Substitutions in a minibinder against a cadmium efflux system accessory protein

The target was the cadmium efflux system accessory protein from Chlorobiales.

Target sequence: MGKKIVIEEDEVKKWNLKMPDEMLSVVSNRFKLLSEPMRLKILRALCEHERTVQDIVNEVGASQANISKHLALMHDNGVVNRRKEGLKCYYRISDDSIIFACYLISKSVVENLQDRLSWLQKVDSDLSS

Starting binder sequence: SEEEAEERRERENEEDSRFLLKFLDYLERRMRRDLRWGEDRDELREEFRKSRRRMRAFIAILFDGDDERREEMYRAIDEREERIFDR

The two are predicted to dock like this:
């Protein structure tokens, strides 16, 4: 009888902090793809939408050549999927964990900046009185 | 103040819930489209369940200490799976 793993609660509360060393290079490559602001803008445009290159260009406001180059890189590295529907080519984020990770990091960055702003405003107020 | 902090937390909880529900709506639209295009039902369900697992982990982080919201979001995921694949 094979081992049955019923650790749903532990798995849900633990977002897998233990990772083998050989997987770290794969994870590192994923972060390198996310470390470019233009690619983050593209991901933001795709987080709940499938979009053509033109749709992404309109949303992000960069050249089509630049957007296409980034999409090709993201596609080759498995970050976005491409689908044809008639004459149009649609892109979507291949792995929703990317969306969730970006959301969490963005929230943390905003919270940290808000905390720093609140501290500065309190100091300024104290000095003015 | 503690009152202002609680109001911010509530707004953030509502924003996080909206984000998750909008993502679920998007995922459902995609799965229904793929089913209409004749993609394999069991493969699509497995794909959905991978997303479900990731969403549940995400929800556990977002709503740590808020069992009611966590369970509400888990229910929303399960209802969507049933709606897509069992109904």
């Amino acid at each position: 009888m094979g081992k049955k793993i019923v650790i749903e609660e532990d798995e849900v509360k633990k977002w897998n902090l233990k990772m083998p060393d050989e997987m770290l290079s794969v994870v590192s490559n994923r972060f390198k793809l996310l470390s470019e602001p233009m690619r983050l803008k593209i991901l933001r445009a795709l987080c709940e939408h499938e979009r053509t290159v033109q749709d992404i260009v309109n949303e992000v406001g960069a050249s089509q050549a630049n957007i296409s180059k980034h999409l090709a890189l993201m596609h080759d590295n498995g970050v976005v999927n491409r689908r044809k529907e008639g004459l149009k080519c649609y892109y979507r984020i291949s792995d929703d964990s990317i969306i969730f990770a970006c959301y969490l990091i963005s929230k943390s960055v905003v919270e940290n900046l808000q905390d720093r702003l609140s501290w500065l405003q309190k100091v300024d107020s104290d000095l003015s009185s | 103040s503690e009152e202002e902090a609680e109001e911010r937390r509530e707004r953030e909880n509502e924003e996080d819930s909206r984000f998750l529900l909008k993502f679920l709506d998007y995922l459902e639209r995609r799965m229904r489209r793929d089913l209409r295009w004749g993609e394999d039902r069991d493969e699509l369900r497995e794909e959905f369940r991978k997303s479900r697992r990731r969403m549940r982990a995400f929800i556990a982080i977002l709503f740590d200490g808020d069992d009611e919201r966590r369970e509400e979001m888990y229910r929303a995921i399960d209802e969507r799976e049933e709606r897509i694949f069992d109904r």

All structures and effects on binding described here were predicted by computer, and none was measured.

The first mutant carried F19->W in helix 1 of the binder, and its predicted affinity was essentially unchanged. Like the phenylalanine, the tryptophan lay against target I99, F100 and Y103, and it added a hydrogen bond to target E48. Binder F23, however, lost touch with target I99, which may have offset the gain. The starting design remained the incumbent, the best design so far.

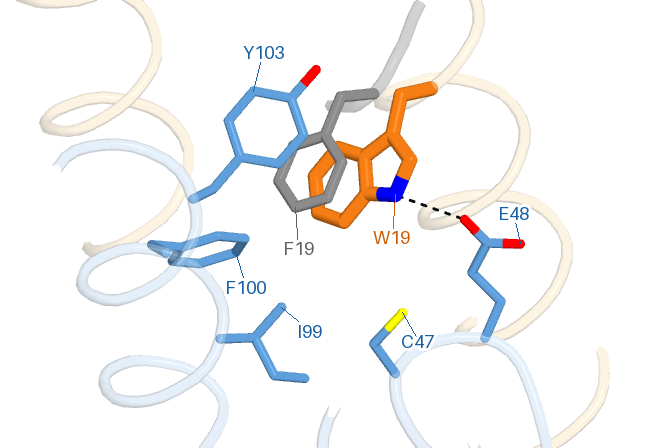
F19->W near target E48, I99, F100 and Y103, with the old side chain in gray, the new one in orange and target residues in blue. Throughout, dashed lines are the polar contacts of just the one model drawn; the text goes by what most predictions agree on, which may be fewer bonds.

With E47->K + R52->H in helix 2, predicted binding was far weaker, and the binder could not be placed reliably on the target. Binder E47 had formed a salt bridge with target R92, while binder R52 had made no lasting contact. A lysine facing that arginine would be expected to repel it, although neither substitution was tested alone.

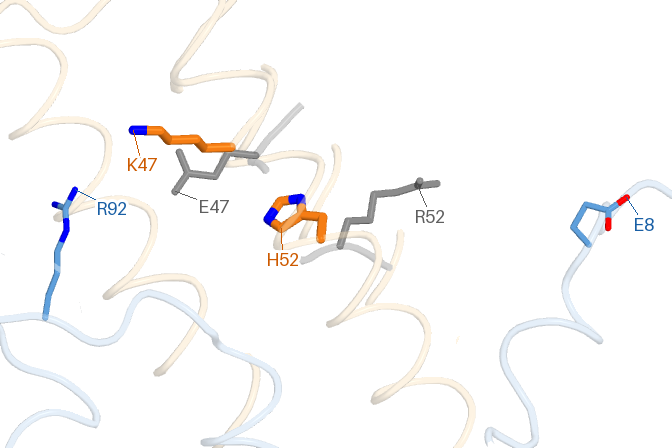
E47->K + R52->H, with target E8 and R92.

Predicted affinity fell with E12->Y in helix 1. The glutamate had sat near the similarly charged target E111, and the tyrosine rested against that residue instead. Relieving a repulsion might have been expected to help, so the contacts did not explain the loss.

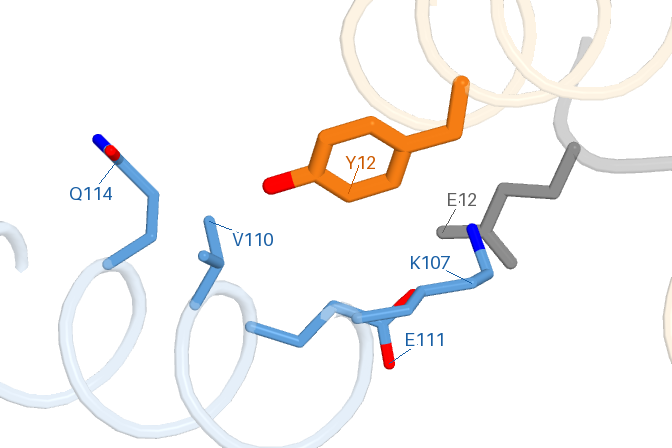
E12->Y, with target K107, V110, E111 and Q114.

S51->A + I61->V, both in helix 2, weakened predicted binding. Alanine lacked the hydroxyl that had hydrogen-bonded to target D96 and only grazed that residue. The shorter valine no longer reached target W15 and L104, which the isoleucine had touched. Either loss could have been responsible.

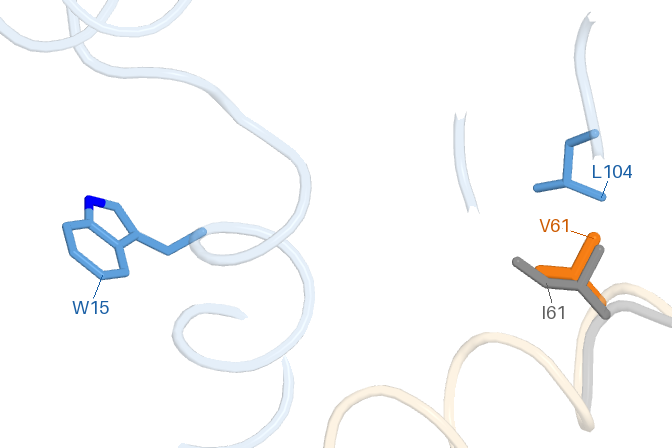
I61->V, with target W15 and L104.

The helix 2 mutant M55->I + F58->V left predicted affinity about level. Isoleucine took over the methionine's contact with target F100. Valine also touched F100 but fell short of target Y103 and L104, both within the phenylalanine's reach. Binder L62 now met target Y103, perhaps compensating, and the salt bridge from binder E47 to target R92 disappeared.

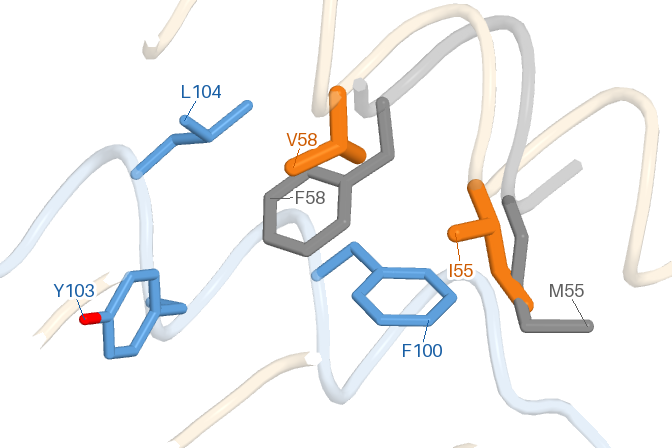
M55->I + F58->V, with target F100, Y103 and L104.

F58->L on its own raised predicted affinity, and this mutant became the incumbent. Leucine kept the nonpolar contacts with target F100 and L104 and gave up target Y103, which binder L62 picked up. Binder E47 again lost its salt bridge. Leucine may have fitted this hydrophobic patch more comfortably than a rigid ring while reaching farther than valine.

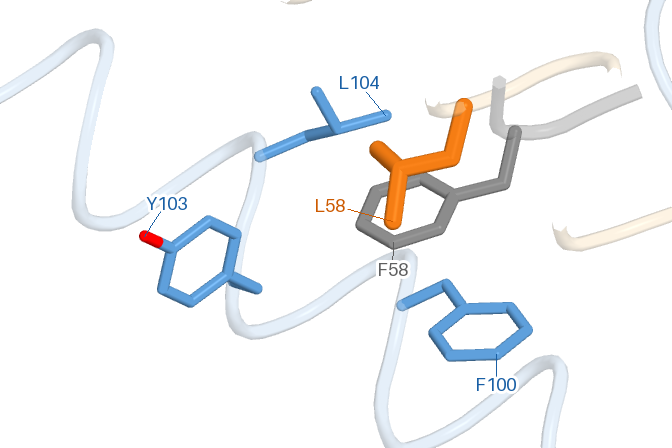
F58->L, with target F100, Y103 and L104.

When F19->R + S51->A was added to the new incumbent, predicted affinity fell sharply and the modelled complex became unreliable. A charged side chain had replaced the ring lying on target I99, F100 and Y103, and the hydroxyl that bonded to target D96 was gone. Burying a charge is usually costly, but S51->A had also appeared in an earlier mutant with weaker predicted binding, so both may have contributed.

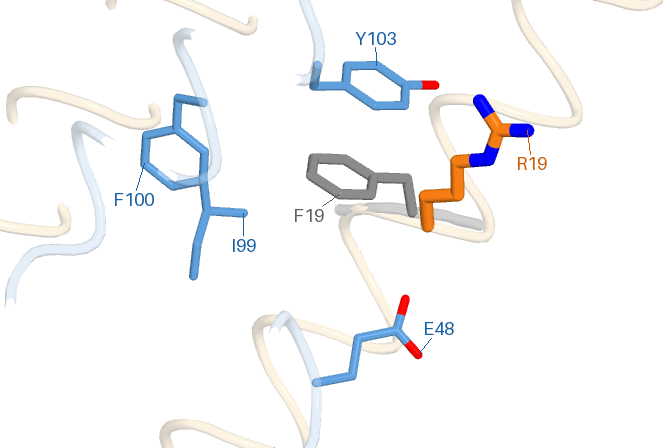
F19->R laid onto the earlier design's pose, with target E48, I99, F100 and Y103.

Y26->H + R54->Y gave much weaker predicted binding, with no trustworthy arrangement of the two chains. Binder Y26, in helix 1, had rested on the target loop residues E48, H49 and E50. Binder R54, in helix 2, had formed salt bridges with target D95 and D96 while lying along target S97 and F100. Tyrosine could not supply that charge and histidine offered a smaller ring, though their separate effects were unknown.

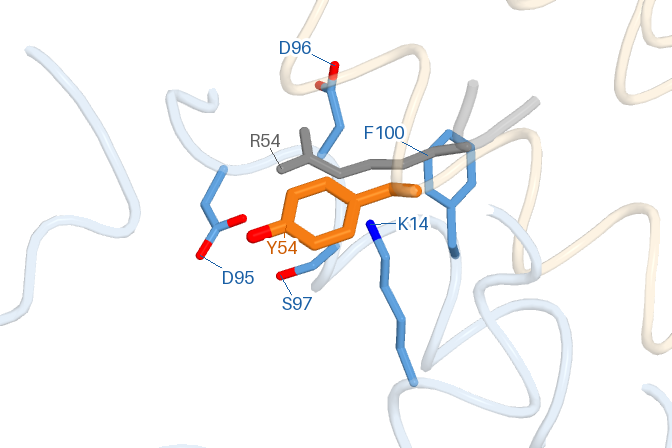
R54->Y, with target D95, D96, S97 and F100.

Predicted binding grew stronger with K22->R + F23->H in helix 1, and both substitutions were carried forward in a new incumbent. Arginine lay against target E48 much as the lysine had. Histidine lost the phenylalanine's contact with target I99, but stayed against target D96 and F100 and added a hydrogen bond to D96. A polar ring plausibly suited this boundary between acidic and hydrophobic surface, although the arginine may have shared in the gain.

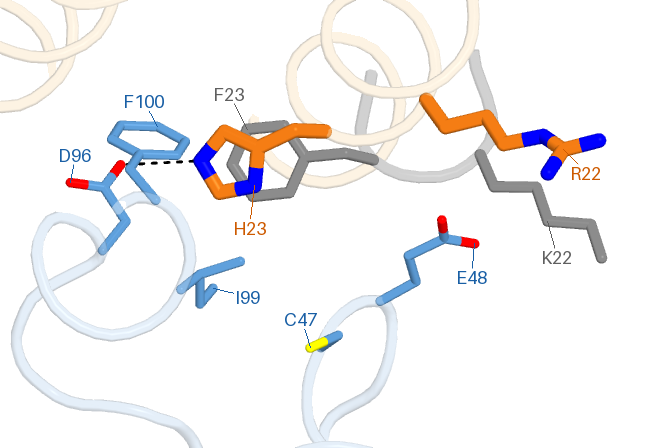
K22->R + F23->H, with target C47, E48, D96, I99 and F100.

For F19->S + R52->F, predicted affinity dropped steeply, and the binder's position on the target was uncertain. Serine was too small and polar to cover target I99, F100 and Y103 as the phenylalanine had. Binder R52 had no stable partner on the target, which made the lost ring the likelier, though unproven, cause.

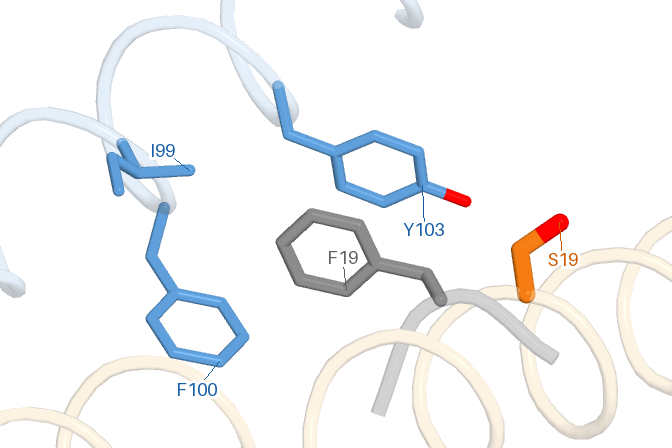
F19->S, with target I99, F100 and Y103.

E6->A + R8->K, near the start of helix 1, made little difference to predicted affinity. Binder position 6 stayed clear of the target. Binder R8 had formed salt bridges with target E111 and D115, whereas the lysine merely brushed target Q114, suggesting that these outlying ion pairs contributed little.

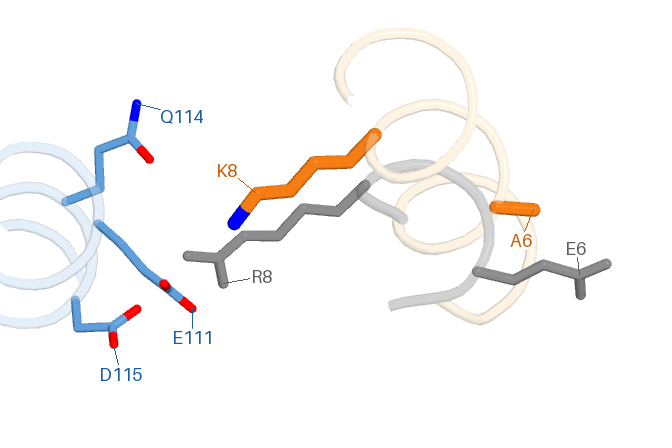
E6->A + R8->K, with target E111, Q114 and D115.

Predicted binding also held steady with E15->Q + W37->A in helix 1. Glutamate and glutamine alike only skimmed target Y103. The tryptophan had leaned on the target strand residues R83 and E85, and alanine gave up that contact at no evident cost. A large ring on such a charged edge may have been worth less than one on a hydrophobic patch.

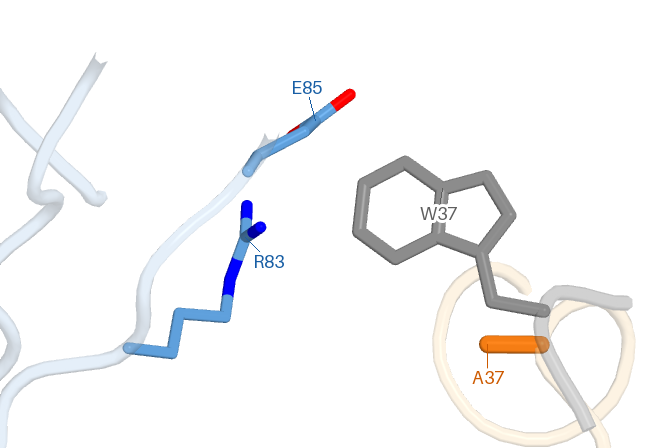
W37->A, with target R83 and E85.

The mutant F19->I + R53->F had far weaker predicted binding. Isoleucine touched target Y103 but lost target I99 and F100. In helix 2, the new phenylalanine reached target I7, where the arginine had made no regular contact, and binder D16 settled against target Y103. These additions did not make up the deficit. Although the substitutions were not separated, the result suggested that position 19 needed a broad ring as well as hydrophobic character.

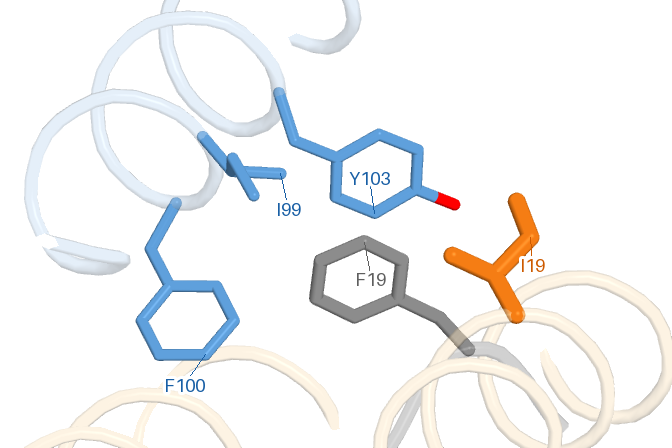
F19->I, with target I99, F100 and Y103.

R70->K had no appreciable effect on predicted affinity. This conservative substitution lay in helix 3 of the binder, where neither side chain engaged the target.

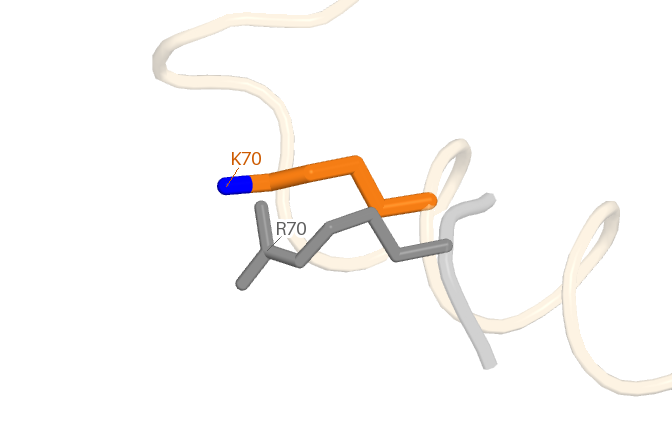
R70->K, with no target residue close enough to be drawn.

A large fall in predicted affinity followed D16->L + L58->Y, and no dependable binding geometry emerged. Binder D16, in helix 1, had a hydrogen bond to target Y103 and a salt bridge with target K107, neither of which a leucine side chain could make. Tyrosine at position 58 brought a bulky ring and a hydroxyl to the site beside target F100 and L104. Phenylalanine had been tolerated there, so size alone was an unlikely explanation, and the lost polar bonds or a buried hydroxyl seemed more plausible.

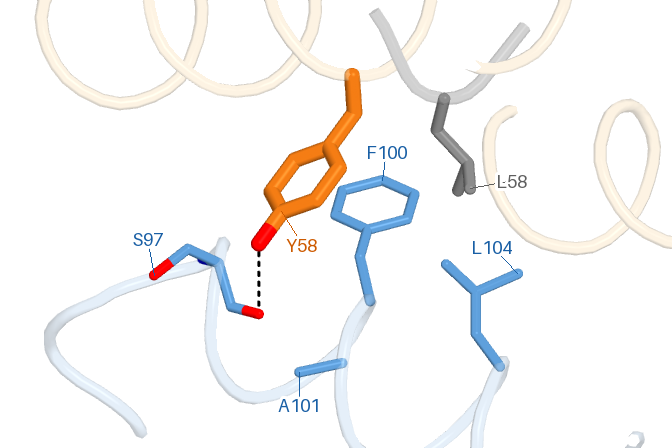
L58->Y, with target S97, F100, A101 and L104.

R30->L + Y74->N left predicted binding much as it was. Binder R30, in helix 1, had lain against target R92 despite their shared positive charge. Leucine removed that repulsion and touched both target E50 and R92, yet no net benefit appeared. Binder position 74, in helix 3, made no sustained contact before or after.

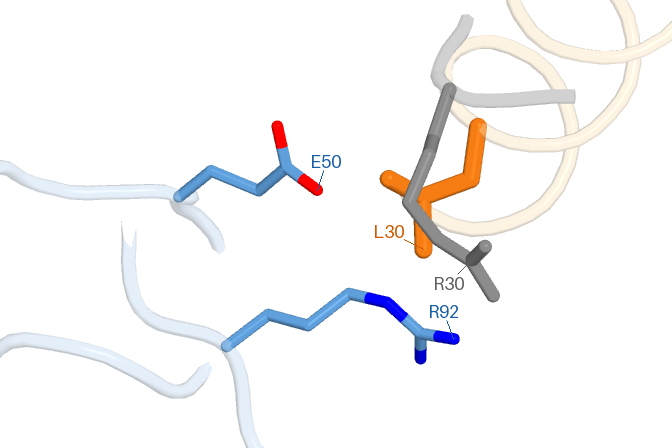
R30->L, with target E50 and R92.

With R33->K + R53->Q, predicted affinity scarcely moved. In helix 1, lysine kept the salt bridge to target E50, added one to target E85 and avoided the like charge of target R92, though it remained near target R83. Glutamine 53 reached target I7, while binder W37 lost contact with target R83. These peripheral changes may have been minor or may have cancelled.

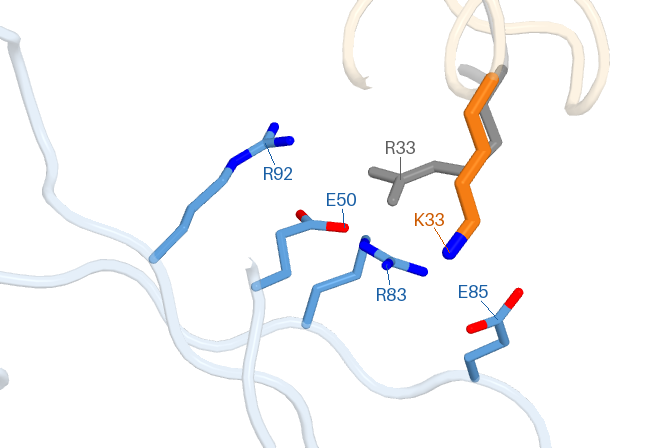
R33->K, with target E50, R83, E85 and R92.

The best design overall was therefore the incumbent carrying K22->R + F23->H + F58->L. Its predicted binding was stronger than that of the starting design, and its interface was modelled with confidence.

Final binder sequence: SEEEAEERRERENEEDSRFLLRHLDYLERRMRRDLRWGEDRDELREEFRKSRRRMRALIAILFDGDDERREEMYRAIDEREERIFDR

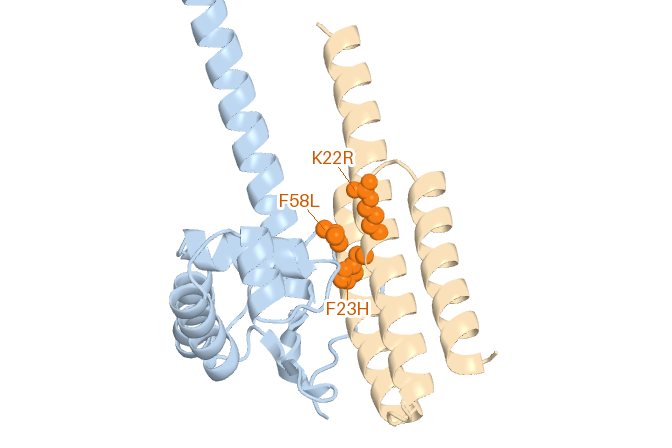
The whole final complex, with the target in pale blue, the binder in pale orange and the side chains that differ from the start as orange spheres.

The predictions favored a binder that covered the target's I99, F100, Y103 and L104 with well-fitted nonpolar side chains. That meant an aromatic ring at binder position 19, phenylalanine or tryptophan, and leucine at 58, supported by a hydrophobic residue at 55. Around this patch they favored polar partners: binder H23, introduced together with R22, and S51 for target D96, binder R54 for target D95 and D96, and binder D16 for target Y103 and K107. Binder Y26 on the target's E48 loop and binder I61 also appeared worth keeping. Most of these preferences were inferred from paired substitutions.

The predictions argued against tyrosine at binder position 12 and, again from pairs, against arginine, serine or isoleucine at 19, lysine at 47, tyrosine at 54 or 58, and removal of the polar groups at 16 and 51. Binder positions 6, 8, 15, 30, 33 and 37, and 70 and 74 in helix 3, accepted the substitutions tried with little change in predicted affinity.